# A minibinder against a Nocardioides HNH endonuclease motif protein

Target, an HNH endonuclease signature motif containing protein from Nocardioides, possibly a single domain of it: TKVTIKPVIDLNTNLTTDSYVPSTAIAEQVDLRDRRCVFPFCTRTRTDRDHRIPYDTGGDTGGQTESTNIARLCRGHHRAKTFSTWTYDIPAPGVYVWHSPAGNTLLVDRTAEP

Starting binder, an 89-residue miniprotein: MSEEEKRRRLERIMRFMREMSEKLMKALEELRKKKRKGEDRKVTVPLQFEGERFIITFNSDDDDEDAIYEEIEMIIMEFAEEMRAVMNA

The two are predicted to dock like this:
């Protein structure tokens, strides 16, 4: 039996890049962290990669392409977030805090998932 | 997924939807009571389904109860979409 050794992905390390498109390292980290759409109750595994805070080439007020600013959202929830006032934070790997248009907070804790 | 496994999953989803609906409607009523009393209008609803934990905090300074009701309905509809996906798999 042949054993292939790959680097361990540390979900607690923030990876960053200077471009809009996530690097392979960021994409792999995010895919491991977010096994499916991170919107509350969603189970869809076919997702886009969303800039939590929209990418801003000016750098003053916008988000960068980095592990803490990228998450997986299905097409429907990616559009819902983009065209509404839904926002979310990622305070820890596998924990997502969503803020609804009505001002409600929805915390999703996936840290106990096998 | 076998038809029996699909049926059992639908039963679990339906049971959760009923429990969730009851808790969310109670939360709305608690928000209404707090508004009438002039209290802090924060109500927290913990939920758990198949190893995933959800904590919904209703914290509205807005008098627009219709918007809160619409969000509750939207949450419930997300599970209805999941139920349809299971039925069609």
């Amino acid at each position: 039996t042949k054993v292939t050794i790959k680097p361990v992905i540390d979900l607690n390390t923030n990876l960053t890049t200077d471009s809009y498109v996530p690097s392979t390292a960021i994409a792999e980290q995010v895919d491991l962290r977010d096994r499916r759409c991170v919107f509350p109750f969603c189970t869809r595994t076919r997702t886009d990669r969303d800039h939590r805070i929209p990418y801003d080439t000016g750098g003053d007020t916008g988000g960068q392409t980095e592990s803490t600013n990228i998450a997986r959202l299905c097409r429907g929830h990616h559009r819902a977030k983009t065209f509404s006032t839904w926002t979310y934070d990622i305070p820890a790997p596998g924990v997502y805090v969503w803020h609804s248009p009505a001002g409600n907070t929805l915390l999703v804790d996936r840290t106990a998932e096998p | 997924m076998s038809e029996e496994e699909k049926r059992r999953r639908l039963e679990r989803i339906m049971r959760f939807m009923r429990e969730m609906s009851e808790k969310l409607m109670k939360a709305l009523e608690e928000l209404r009571k707090k508004k009438r009393k002039g209290e802090d209008r924060k109500v927290t609803v913990p939920l758990q389904f198949e190893g995933e934990r959800f904590i919904i905090t209703f914290n509205s300074d807005d008098d627009d109860e219709d918007a809160i009701y619409e969000e509750i309905e939207m949450i419930i509809m997300e599970f209805a979409e999941e139920m349809r996906a299971v039925m069609n798999a």

The site on the target includes a strand running from G103 to D109, the turn before it at P101 and A102, and a loop from F39 to R44. R36, H77, W86, R110 and E113 also contribute. Nothing here is measured: every structure and outcome is a computed prediction. Each variant is compared with its parent, the best design up to that point.

## The binder's second strand and the loop after it

Variant I56T, scored against the target, shows a predicted loss in affinity. It makes a second-strand side chain smaller and more polar. Neither it nor the starting binder is placed reliably on the target, so contacts cannot explain the loss.

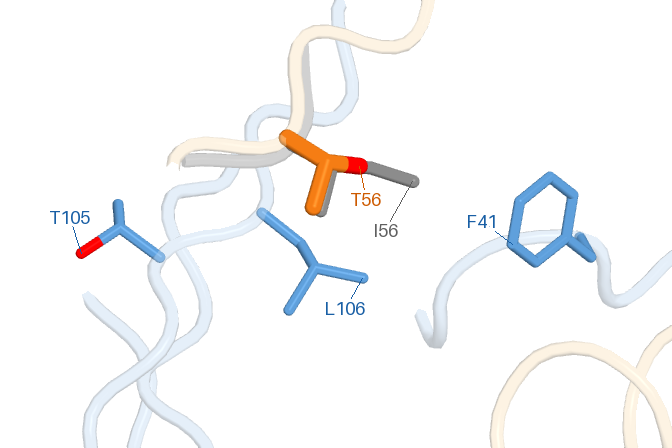
I56T near target F41, T105 and L106, with the old side chain gray, the new one orange and target residues blue. Each close-up shows one of several predicted models, with close polar atoms joined by dashes; a bond that most other predictions lack is treated as absent in the text.

D63S is predicted to be a much better binder. The complex now takes a definite shape, with loop residue S63 resting against target A102 and hydrogen bonding to its backbone. A small neutral hydroxyl plausibly suits this turn better than a carboxylate, which is costly to strip of water. The variant becomes the parent.

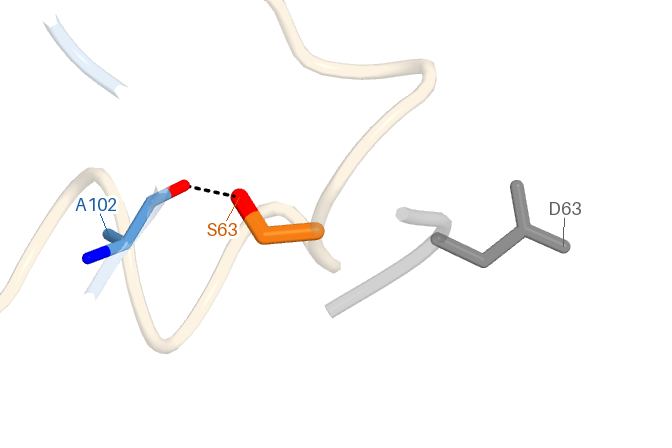
D63S beside target A102, with the old binder laid onto the new pose.

If L24F/F54Y is tested, it is expected to come out ahead of the parent. Position 24, in the first helix, makes no consistent target contact with either side chain, while strand residue 54 stays against target F41 and V108. The contacts do not reveal which substitution helps. Both are carried forward.

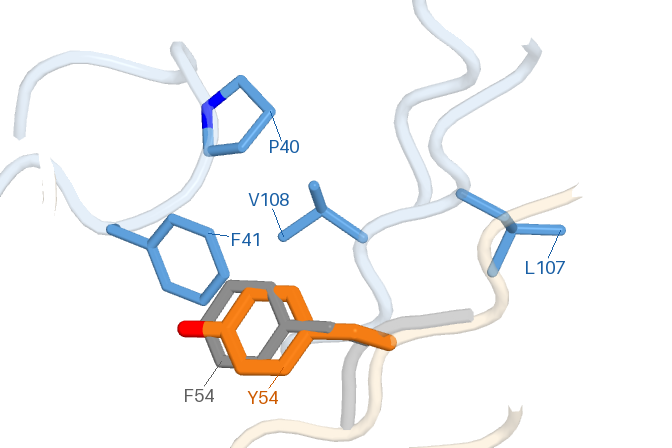
F54Y with target P40, F41, L107 and V108.

T57I/S63P on the binder sends predicted binding sharply down. I57 keeps the backbone hydrogen bonding to target T105 and adds side-chain contact. P63, however, leaves target A102, and binder E71 also loses its bond to that residue's backbone. Proline cannot donate a hydrogen bond and constrains the loop, making it the likelier cause, though it is not tried alone.

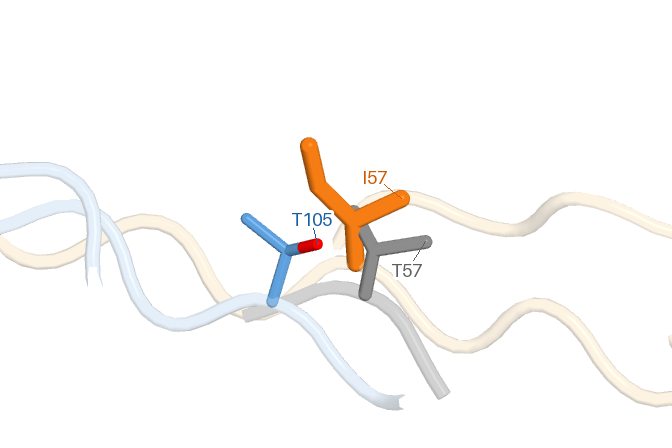
T57I beside target T105.

In terms of predicted binding, I55T is a large step backward. The backbone pairing with target L107 survives. Elsewhere, binder M20 loses contact with target F41 and binder E71 gains contact with target N104. These shifts suggest a slightly altered fit but hardly explain so large a drop.

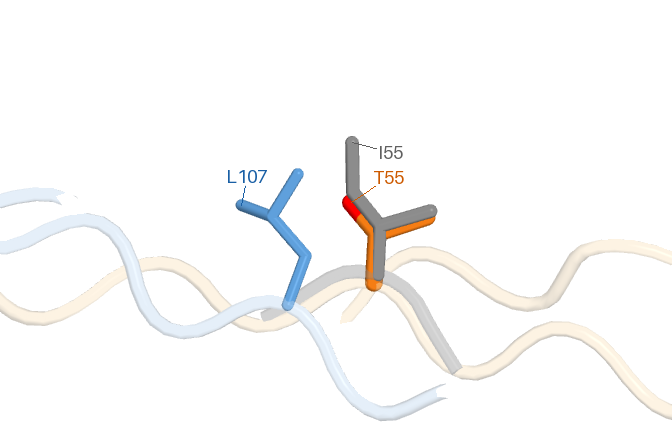
I55T beside target L107.

## Around the target's R110 and F41

Variant E52T brings a predicted gain in affinity. At the start of the binder's second strand, E52 forms salt bridges with target R36 and R110 but also sits close to the like charge of target E113. T52 hydrogen bonds to E113 instead. Relief of that repulsion apparently outweighs the lost salt bridges, and this variant is the new parent.

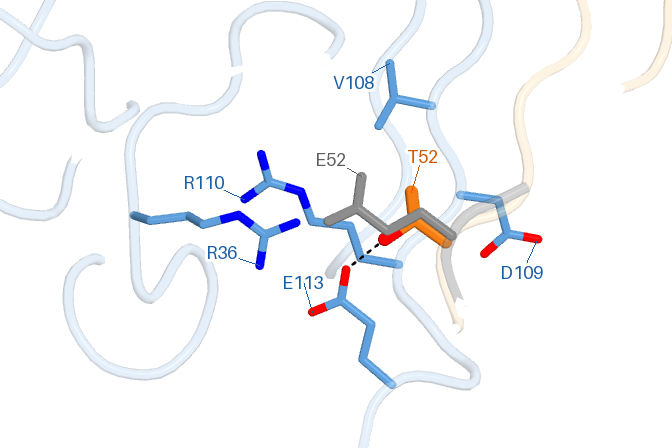
E52T with target R36, R110 and E113.

Y54E makes a far worse binder in the prediction. Glutamate still reaches target F41 and V108, adding contact with P40 and a hydrogen bond to the F41 backbone, while binder T52 loses its bond to target E113. Replacing an aromatic ring with a charge on this nonpolar patch probably costs more than the new contacts return.

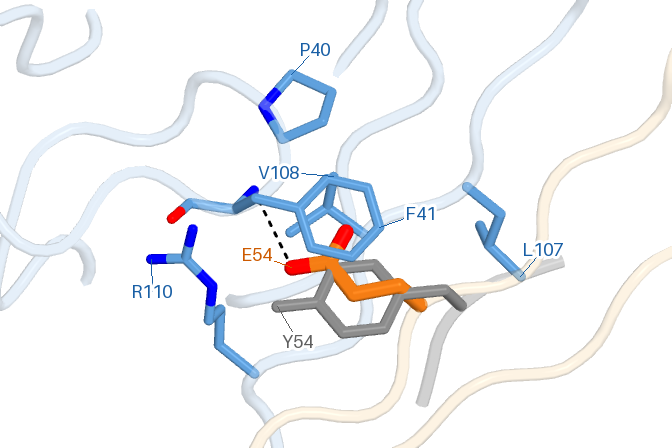
Y54E with target P40, F41 and V108.

If I75H is tested, it is expected to come out about level with the parent. From the binder's second helix, histidine touches target F41 and L106 just as isoleucine does. The position seems to tolerate a more polar ring, but the substitution is not kept.

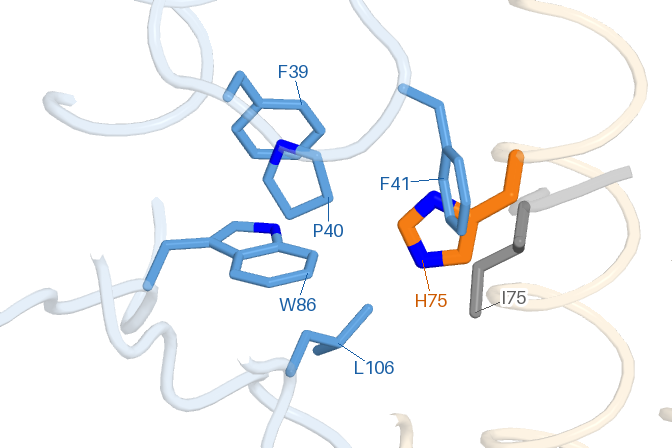
I75H with target F41, W86 and L106.

I56T on the current parent leaves predicted binding essentially flat. Threonine keeps contact with target L106 but gives up target F41, which binder F24 and L47 now touch. That compensation may explain why the substitution is tolerated here, unlike in the starting binder. The parent stays.

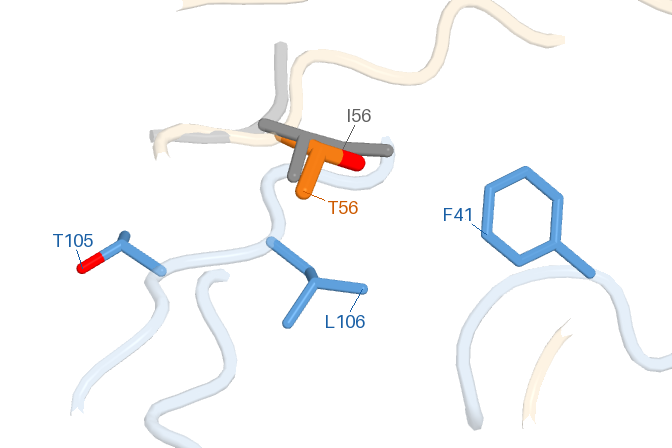
I56T with target F41, T105 and L106.

In terms of predicted binding, I55T on this parent is neither a gain nor a loss, and is not kept. The backbone bond to target L107 again persists. E52T is all that separates this parent from the one in which I55T fares badly, so the effect appears to depend on context.

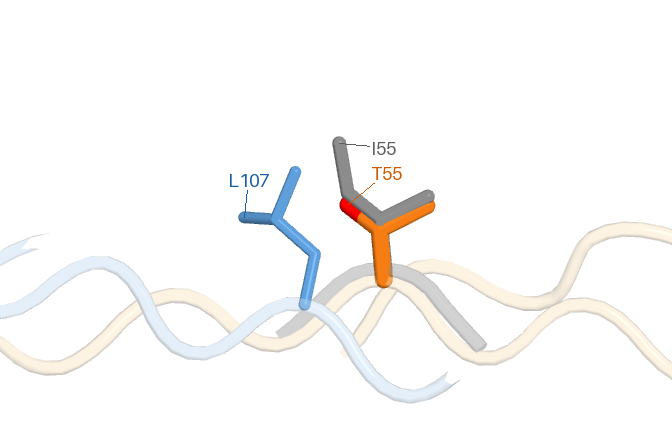
I55T next to target L107.

## The binder's helices and the strand beside them

Variant R9M/T52G/Y54Q shows a large predicted loss in affinity. In the parent, first-helix R9 only grazes target T43, T52 bonds to target E113, and Y54 covers target F41 and V108. The variant has no reliable placement. Losing the ring would fit the Y54E result, but glycine may also loosen the strand, and the effects cannot be separated.

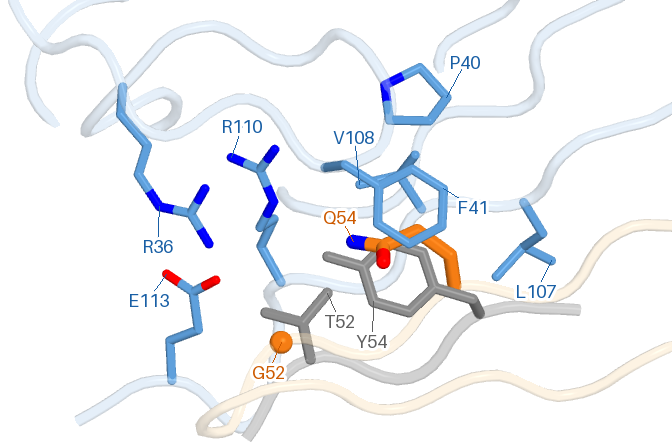
Y54Q and T52G with target F41, V108, R110 and E113.

E78P produces no real change in predicted binding. This second-helix position trades a hydrogen bond to target H77 for nonpolar contact with target F41 and C42. The new packing may offset both the lost bond and the strain proline usually puts on a helix. E78 is retained.

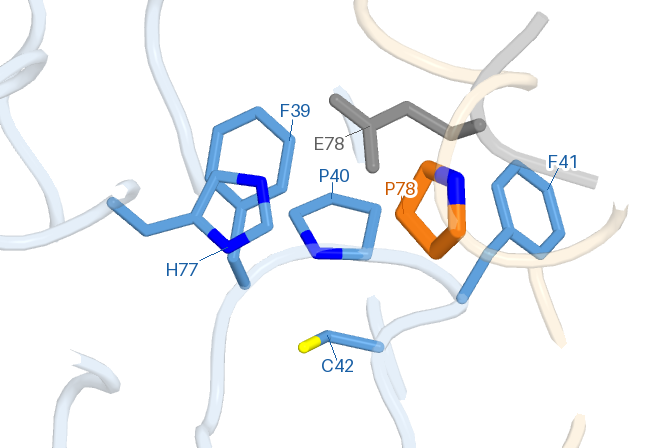
E78P with target F41, C42 and H77.

If T52R is tested, it is expected to fall far behind the parent. Arginine lies against target E113 without forming a salt bridge, and the threonine's hydrogen bond is gone, although binder G51 gains a backbone bond to E113. Target R36 and R110 probably disfavor a long cation. With charges of both signs nearby, neutral threonine does better than either charged residue tried.

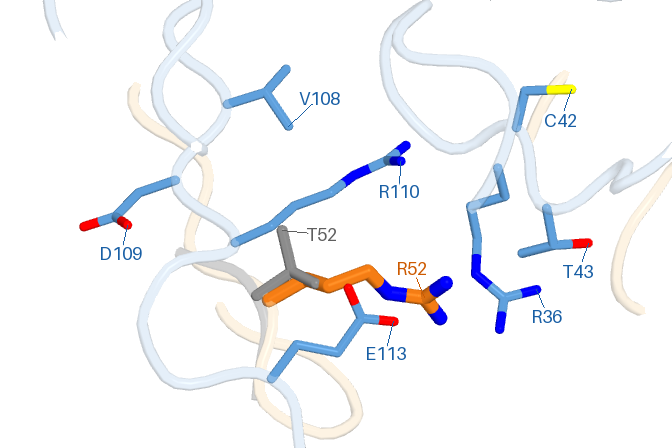
T52R with target R36, R110 and E113.

K33R/I55T on the binder leaves predicted binding about where it was. Position 33, in the first helix, has no lasting target contact, and T55 preserves the pairing with target L107, as befits an interaction made by the backbone. The pair is not carried forward.

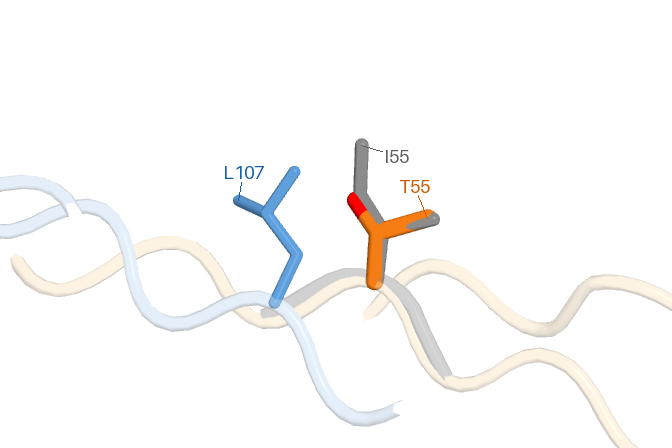
I55T alongside target L107.

In terms of predicted binding, E50D/Y54Q is a long step backward. The complex is no longer modelled with confidence. Loop residue E50 only brushes target E113 in the parent, whereas Y54 lies on target F41 and V108, so the lost ring is the stronger suspect. Every variant with a polar, nonaromatic residue at 54 fares badly, though glutamine is never tried alone.

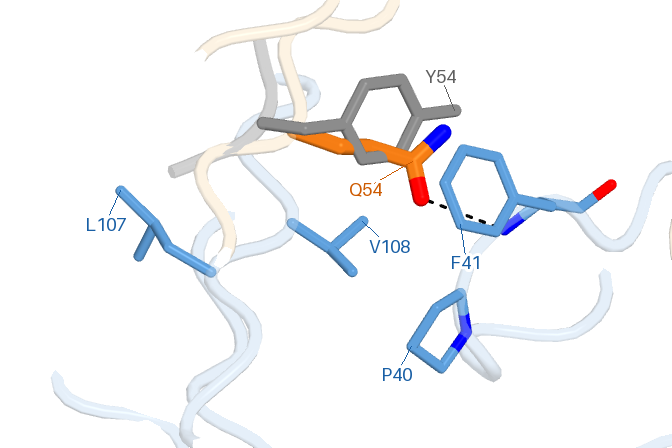
Y54Q with target P40, F41 and V108.

Variant E71D/E78R gives a predicted loss in affinity. Both positions are in the second helix. The shorter D71 keeps hydrogen bonds to target S100 and N104 but no longer reaches target A102. R78 exchanges the bond to target H77 for contacts with target F41, C42 and T43, and approaches the like charge of target R44. Either the lost reach or the repulsion could be responsible.

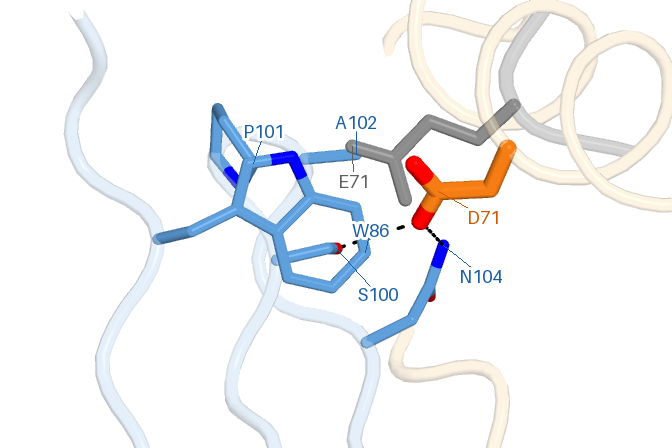
E71D with target S100, A102 and N104.

I56F/F58M/S63R is predicted to be a worse binder. F56 stays on target L106 but swaps F41 for N104. M58 makes only marginal contact with target N104, where phenylalanine sat firmly, and binder N59 loses its backbone bond to that residue. R63 lacks the serine's hydrogen bond to target A102. The hold on the turn seems to loosen, with no single substitution clearly to blame.

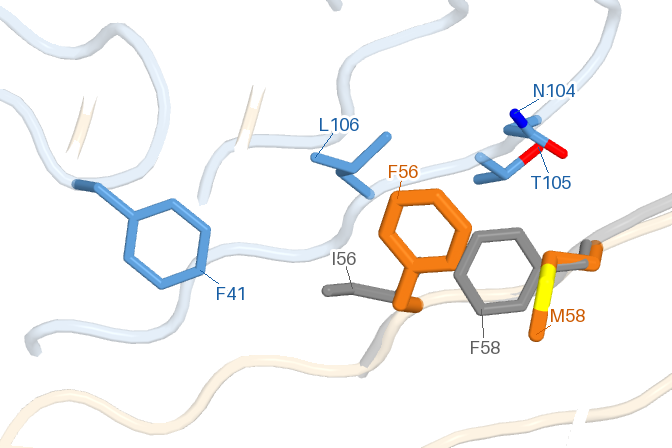
I56F and F58M with target F41, N104 and L106.

If I13M/K33R/I56T is tested, it is expected to come out ahead of the parent. Neither first-helix position, 13 or 33, contacts the target consistently. T56 again keeps target L106 while binder F24 and L47 meet target F41, and binder R9 gains a hydrogen bond to target T43. I56T alone is neutral on this parent, as is K33R paired with I55T, so the gain may come from I13M or from the combination. All three are kept.

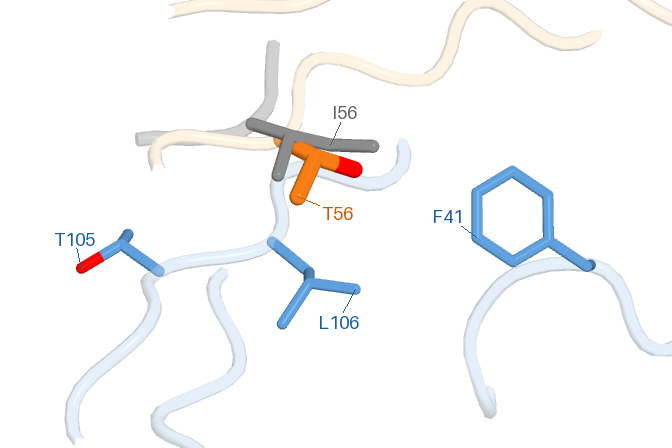
I56T near target F41, T105 and L106.

## The interface as a whole

The best design carries I13M/L24F/K33R/E52T/F54Y/I56T/D63S. It is predicted to bind far better than the starting binder, with a confidently modelled interface.

Final sequence: MSEEEKRRRLERMMRFMREMSEKFMKALEELRRKKRKGEDRKVTVPLQFEGTRYITTFNSDDSDEDAIYEEIEMIIMEFAEEMRAVMNA

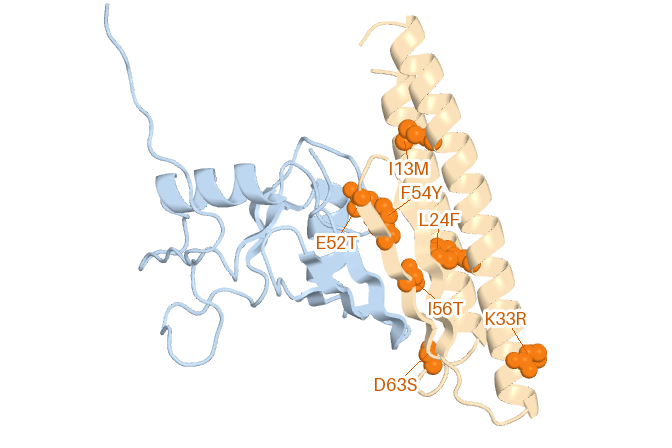
The final complex, with the target pale blue, the binder pale orange and side chains that differ from the start as orange spheres.

The predictions favor a binder that pairs strand to strand with this target, through the backbones of binder R53, I55 and T57 and target D109, L107 and T105. Binder R53 adds a salt bridge to D109. Beside that pairing, target F41 takes a nonpolar surround, supplied by binder F16, M20, F24, L47, Y54 and I75. Position 54 is the most clearly demanding of these and favors an aromatic ring. Positions 55, 56, 75 and 78 are more forgiving, although threonine at 55 or 56 is tolerated only in some backgrounds.

At one end of the strand, the predictions favor a small, neutral hydrogen-bonding residue at binder position 52, among target R36, R110 and E113. At the other, they favor serine at 63 against target A102, best left with F58 on target N104 and a glutamate at 71 long enough to reach the turn. They disfavor a charge of either sign at 52, a polar nonaromatic residue at 54, and aspartate, or probably proline or arginine, at 63.